User: My target is a bacterial metal-dependent hydrolase: MQEGGAIDLKMRVIRWSVKLKVNPRIVRVYPMRRKWGSCSSAGVITLAMDLADREPEFRDFVIAHELLHLRYPHHSRLFKAIMTMHIPNWRKRDAQR

The starting design is a 91-residue minibinder: MTKKEKVEKLLKDFEEAVEKLKKENPGAAIPSHDEVFEFVKNNPDLPFIKFLRKLNKTAEDAAIMFRRLIVVYPQSKNDLKKVLAKLLDEQ

The predicted pose of the binder on its target:
């Protein structure tokens, strides 16, 4: 496992948690087969280990997307507005998943 | 002071702040957001709180960042040092 990649992901989670004003219970990085990340109802954020190898903008999108689900579980109008405010082109990246 | 020495000082400052926080808020291993927020507001002169406030315009944002660092620390002290080094670069 690339130690530096996991640190980069953890650093970006810290920054996005502040920006989005959310506080996950646990953040973990581990292998995922079919997803780049997930957010459980218990407040556990999981990020795919190989997300660290993706483009910085895609990494930020995945992190912000999963973190925002701590507050807005559905892709409501408010979820979309907040995503657009922070990542204006996020829909293009969402389509690329 | 070298970058390495600055990171070690930040780590010491972090550990002192966490020790005081836990002494004032005995309970769960990871303090709640509200406990950290009150601590940040009540301890503006602690060196680590000053550092967080340079990076974050509000006490609430500093508290969110502090709590994220508290979660990292028990997982790996080395990871925390690397995160602190990156935060220092952003200052």
């Amino acid at each position: 496992m690339q130690e530096g990649g996991a640190i980069d992901l953890k650093m970006r989670v810290i920054r996005w948690s502040v920006k989005l004003k959310v506080n996950p219970r646990i953040v973990r990085v581990y292998p995922m087969r079919r997803k780049w990340g997930s957010c459980s109802s218990a407040g556990v954020i999981t990020l795919a280990m190989d997300l660290a190898d993706r483009e910085p903008e895609f990494r930020d999108f995945v992190i912000a997307h999963e973190l925002l689900h701590l507050r807005y579980p559905h892709h409501s109008r408010l979820f979309k507005a907040i995503m657009t405010m922070h990542i204006p082109n996020w829909r293009k990246r969402d389509a690329q998943r | 002071m070298t970058k390495k020495e600055k990171v070690e000082k930040l780590l010491k400052d972090f550990e002192e702040a966490v020790e005081k926080l836990k002494k004032e808020n005995p309970g769960a291993a990871i303090p709640s957001h509200d406990e950290v927020f009150e601590f940040v507001k009540n301890n503006p002169d602690l060196p680590f709180i000053k550092f967080l406030r340079k990076l974050n315009k509000t006490a609430e944002d500093a508290a969110i960042m502090f709590r994220r660092l508290i979660v990292v620390y028990p997982q790996s002290k080395n990871d925390l040092k690397k995160v602190l080094a990156k935060l220092l670069d952003e200052q």

How does it sit on the target?

Model: Mainly through its fourth and fifth helices. They cover a hydrophobic stripe formed by the target's helical residues Ile7, Met11, Ile14 and Val18, with salt bridges alongside, and helix 4 also reaches the target loop around Asn23 and Pro24. All structures and binding effects here are computed and would need experimental confirmation.

User: Is the binder variant Arg68→Ile worse at binding than the starting design?

Model: No, they're predicted to be comparable. Arg68, in helix 4, lies against the target's Ile14, Ser17 and Pro24 and hydrogen-bonds to Asn23 and the Pro24 backbone. Isoleucine keeps the packing without those bonds. Binder Arg67 and Gln75 also lose hydrogen bonds, but new contacts from binder Val72 and Tyr73 may compensate. The starting sequence remains the working design.

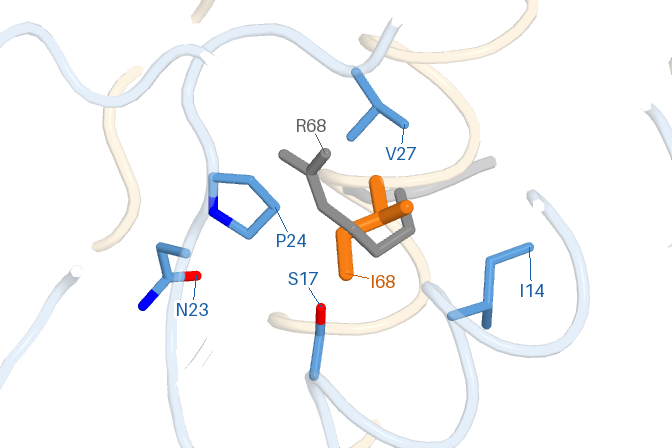
Arg68→Ile, with the old side chain gray, the new one orange and target residues, including Ile14, Asn23 and Pro24, blue. The close-ups each come from a single predicted structure, whose polar contacts are dashed; some don't hold up in repeat predictions, and the text doesn't count them.

User: Characterise the binding outcome of Lys82→Tyr.

Model: Binding is predicted to be impaired. Lys82, in helix 5, forms a salt bridge with target Glu3 and touches Ile7. Tyrosine keeps the Ile7 contact but trades the bridge for a hydrogen bond to target Asp8. Binder Asp79 and Lys86 lose their salt bridges too, suggesting that the ring unsettles its neighbours. Lysine stays.

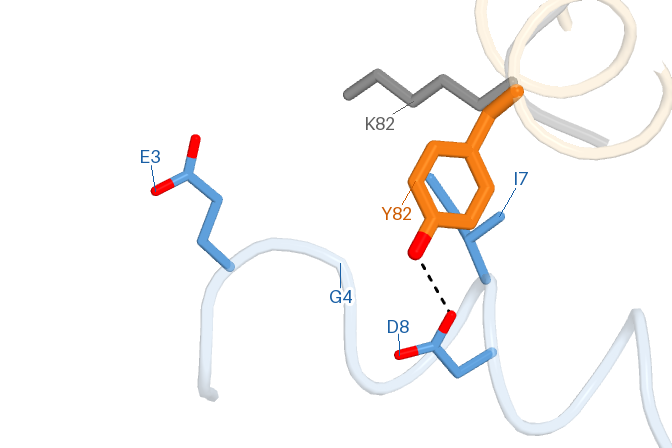
Lys82→Tyr beside target Glu3, Ile7 and Asp8.

User: Gain, loss or no change from Asp79→Phe?

Model: A predicted loss, so it is set aside. Asp79, in helix 5, rests against target Ile7 and pairs with Lys10. The variant cannot be placed reliably on the target, so a poor fit for the bulky ring is only a possibility.

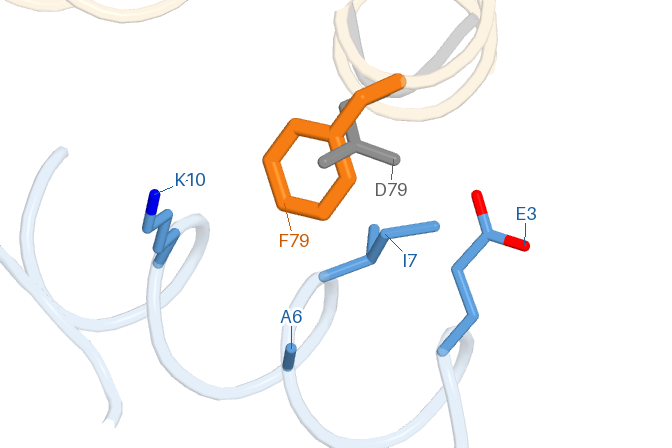
Asp79→Phe near target Ile7 and Lys10.

User: Does Met65→Trp bind worse than the working design?

Model: Yes, far worse in the prediction. Met65, in helix 4, nestles against target Ile14 and Val18. No dependable bound arrangement emerges with tryptophan, whose rigid rings may be too large for a space that suits flexible methionine. Met65 stays.

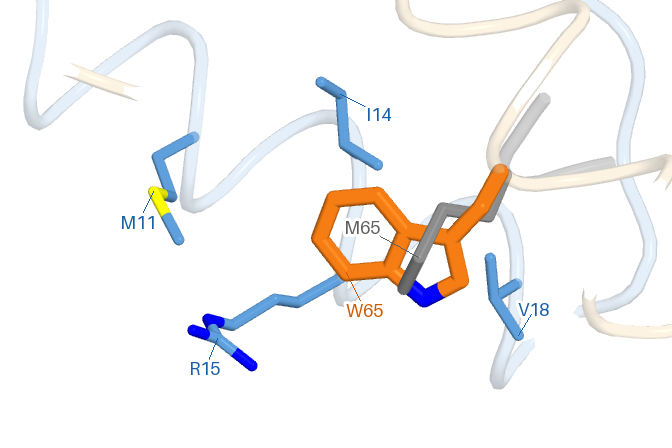
Met65→Trp among target Met11, Ile14, Arg15 and Val18.

User: How would you characterise binding with Pro74→Val?

Model: Greatly improved, by prediction, and the change enters the working design. Neither residue at this helix 4 position makes a lasting target contact, and binder Gln75 loses its hydrogen bond to target Lys10, so the contacts don't explain the gain. Proline lacks the backbone NH used in helical hydrogen bonds, and replacing it may steady the helix.

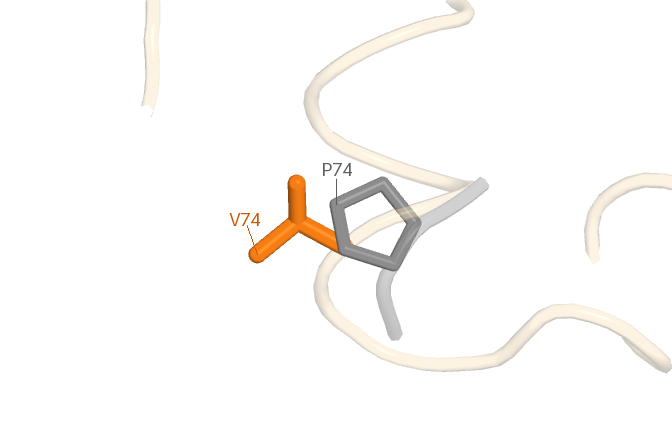
Pro74→Val, with no target residue near enough to be drawn.

User: Gain, loss or no change from Lys82→Gln?

Model: Essentially no predicted change, and lysine stays. Glutamine still touches target Ile7 but gives up the salt bridge to Glu3. That bridge therefore looks dispensable, and tyrosine's penalty more likely came from its bulk and its effect on neighbours.

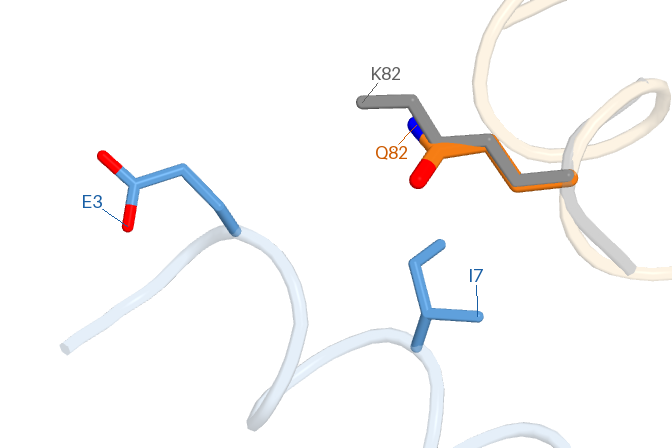
Lys82→Gln beside target Glu3 and Ile7.

User: Is Asp61→Ile worse at binding than the working design?

Model: Yes, it is predicted to be much worse. Asp61, in helix 4, touches target Val18 and forms a salt bridge with Lys21. Isoleucine keeps the Val18 contact, and binder Met65 gains one there, but the bridge is gone. Hydrophobic contact apparently cannot replace this charge pair, so aspartate stays.

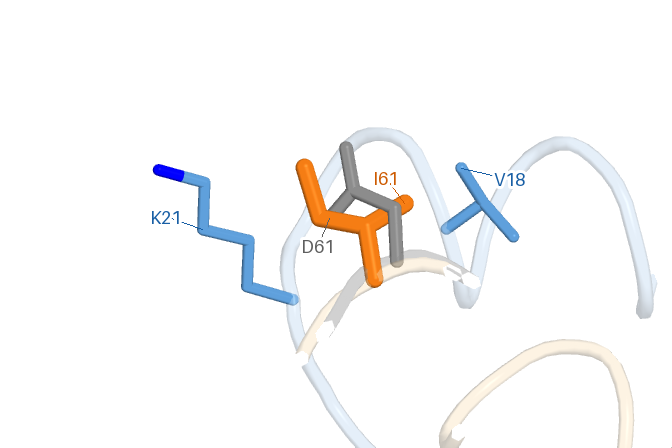
Asp61→Ile beside target Val18 and Lys21.

User: Characterise the outcome of Asp79→Lys.

Model: Weaker predicted binding, so it is dropped. Lysine still meets target Ile7, but replaces the salt bridge to Lys10 with a like charge that probably repels. Binder Gln75 regains its bond to Lys10, while binder Arg67 and Arg68 lose theirs to target Asn23.

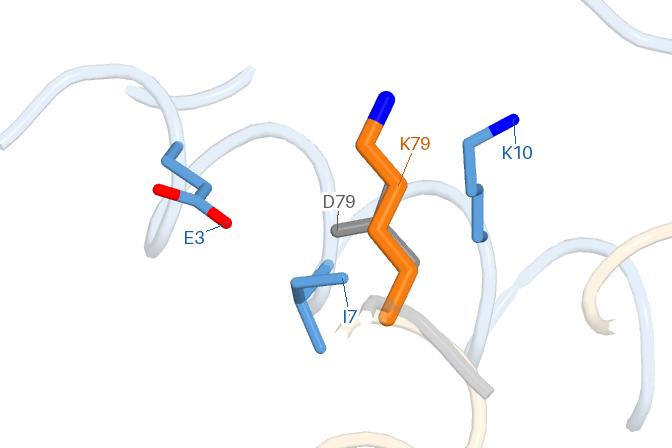
Asp79→Lys near target Glu3, Ile7 and Lys10.

User: Gain, loss or no change from Glu90→Ser?

Model: No appreciable change is predicted. Glu90, in helix 5, forms a salt bridge with target Arg15, and serine hydrogen-bonds to the same residue. A neutral polar partner seems sufficient, though the working design keeps glutamate.

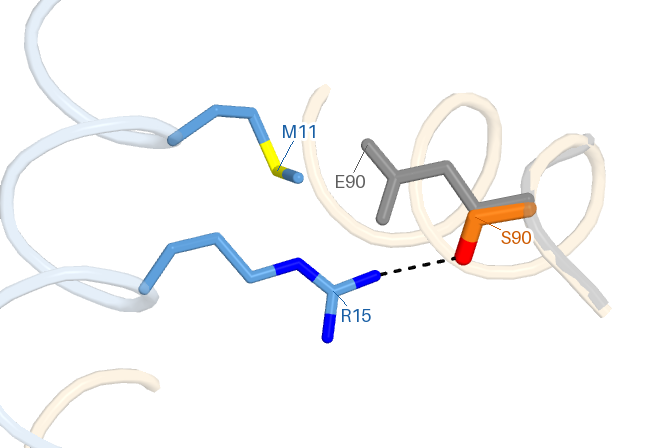
Glu90→Ser near target Met11 and Arg15.

User: Is Arg68→Trp worse at binding than the working design?

Model: Yes, worse as modelled. Tryptophan touches target Val13, Ile14, Pro24 and Val27 but loses arginine's hydrogen bonds to the loop. Binder Arg67 also lets go of target Asn23, and binder Gln75 of the Val27 backbone. Since isoleucine shed the loop bonds without a penalty, bulk is the likelier problem. The change is dropped.

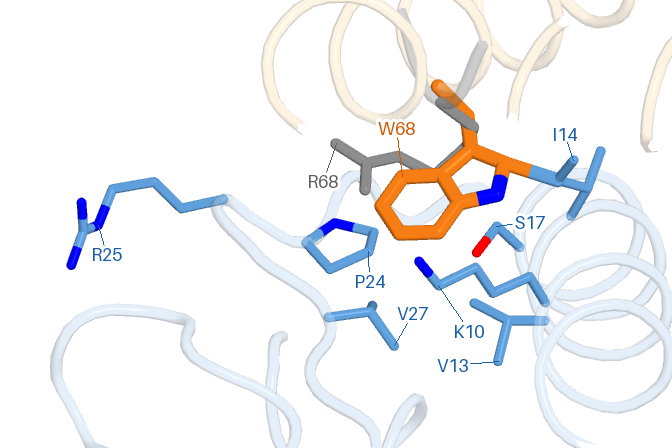
Arg68→Trp among target Val13, Ile14, Pro24 and Val27.

User: What is the binding outcome of Asp79→Ala?

Model: Predicted binding is about unchanged, and aspartate stays. Alanine only grazes target Ile7 and cannot pair with Lys10, although binder Gln75 regains its hydrogen bond to that lysine. Losing this bridge is tolerated, which suggests that phenylalanine and lysine suffered from the size or charge they introduced.

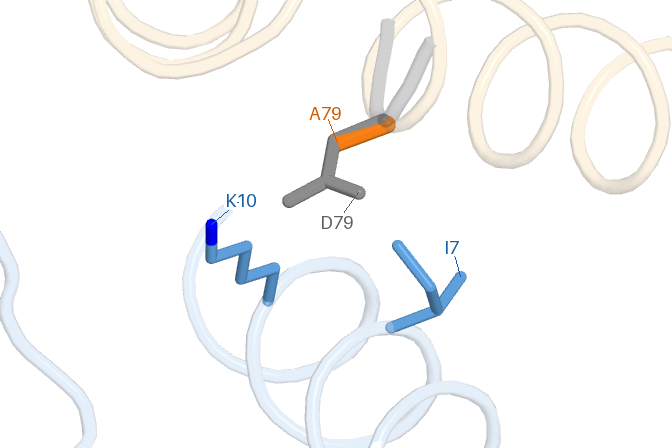
Asp79→Ala beside target Ile7 and Lys10.

User: Gain, loss or no change from Val83→Leu?

Model: No real change in computed binding. Val83, in helix 5, sits against target Met11, and the longer leucine reaches Ile7 as well. There seems to be room for the extra carbon but little benefit, so valine stays.

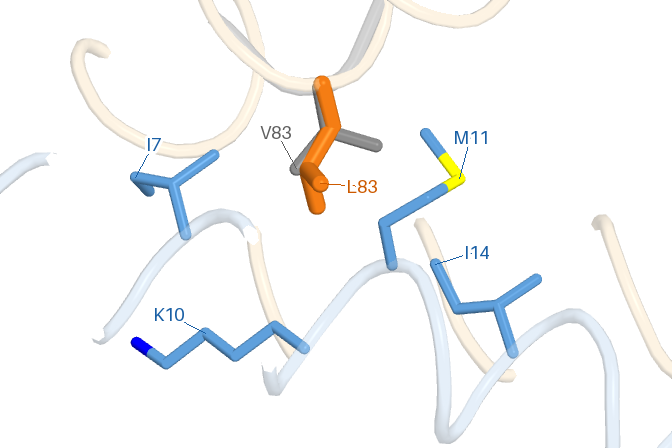
Val83→Leu among target Ile7, Lys10, Met11 and Ile14.

User: Does Leu87→Tyr bind worse than the working design?

Model: Yes, by a large predicted margin. Leu87, in helix 5, also leans on target Met11. Tyrosine keeps that contact and adds Arg15, but binder Arg67 and Arg68 lose their hydrogen bonds to target Asn23. The larger, more polar side chain may shift how the binder sits. Leucine stays.

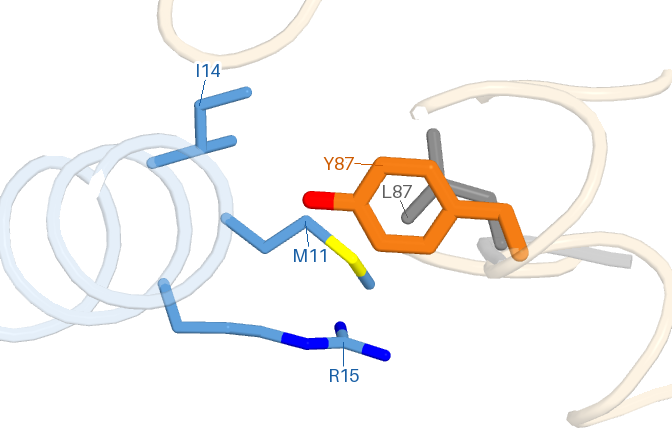
Leu87→Tyr beside target Met11, Ile14 and Arg15.

User: Characterise the binding outcome of Arg68→Leu.

Model: Improved binding is predicted, and Leu68 joins Val74 in the working design. Leucine keeps contact with target Ile14 and Pro24 while giving up Ser17 and the loop hydrogen bonds. Binder Arg67 loses target Asn23, and binder Gln75 regains target Lys10. A medium-sized hydrophobic side chain seems to suit this patch. Isoleucine only broke even, perhaps because it branches nearer the backbone or because that variant still had Pro74.

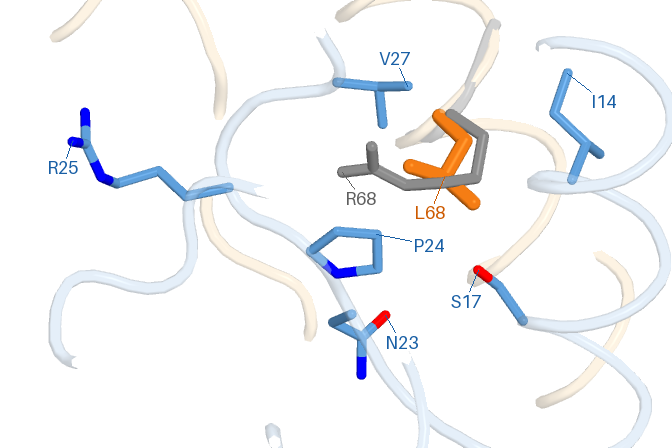
Arg68→Leu among target Ile14, Ser17, Asn23 and Pro24.

User: Gain, loss or no change from Val71→Met?

Model: Effectively no change is expected. Val71, in helix 4, only brushes target Arg25, Ile26 and Val27. Methionine settles more fully against the strand residues Ile26 and Val27, without evident benefit, so valine stays.

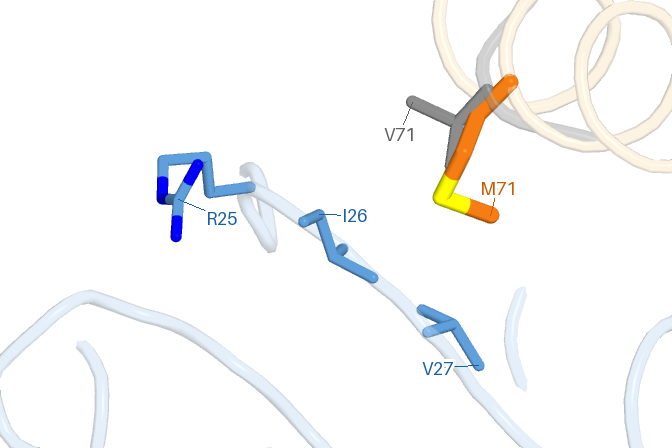
Val71→Met beside target Arg25, Ile26 and Val27.

User: Is Leu68→Glu worse at binding than the working design?

Model: Yes, far worse by prediction, so leucine stays. The variant's placement is too uncertain to assign contacts. Leucine lies against target Ile14 and Pro24, and burying a negative charge against those nonpolar residues would plausibly be costly.

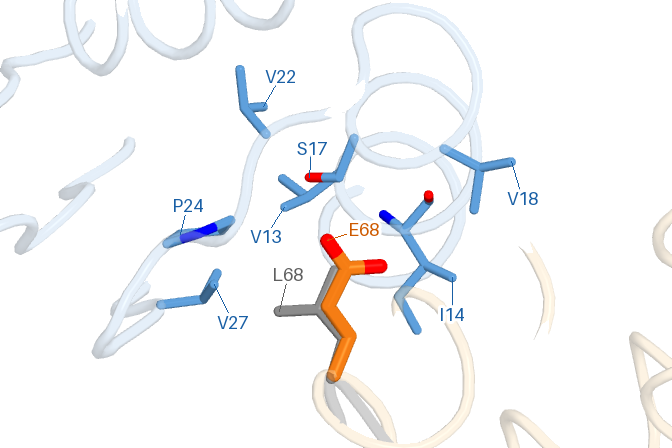
Leu68→Glu laid onto the earlier design's pose, near target Ile14, Ser17 and Pro24.

User: Which design is best overall?

Model: Pro74→Val + Arg68→Leu, which has a confidently modelled interface and is predicted to bind far better than the start: MTKKEKVEKLLKDFEEAVEKLKKENPGAAIPSHDEVFEFVKNNPDLPFIKFLRKLNKTAEDAAIMFRLLIVVYVQSKNDLKKVLAKLLDEQ

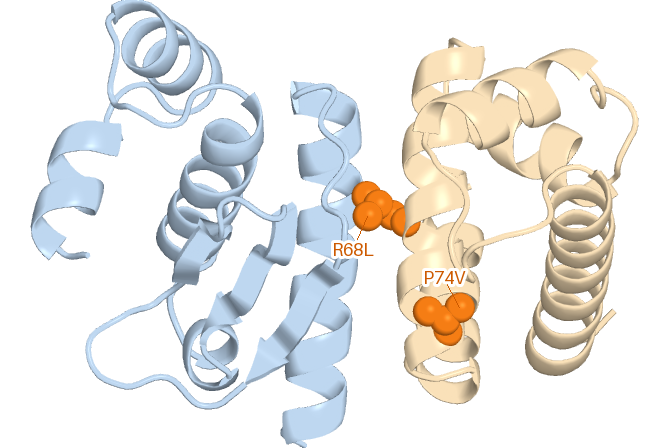
The final complex, with the target pale blue, the binder pale orange and the changed side chains, Val74 and Leu68, as orange spheres.

User: What does this target want from a binder?

Model: The predictions favor medium-sized hydrophobic side chains along its helix: binder Ile64 against target Val18, Met65 against Ile14, Leu68 against Ile14 and Pro24, and Val83 and Leu87 against Met11. Within the binder, they strongly favor valine over proline at 74, possibly for helix stability.

They also favor keeping the negative charge of binder Asp61 opposite target Lys21. The salt bridges from binder positions 79, 82 and 90 look individually dispensable, with alanine, glutamine and serine tolerated respectively. Binder Lys86 pairs with target Asp8, but like Ile64 its importance is untested.

The changes to avoid in the binder, by these predictions, are bulky aromatics at 65, 68, 79, 82 and 87, a positive charge at 79 beside target Lys10, and a negative charge at 68.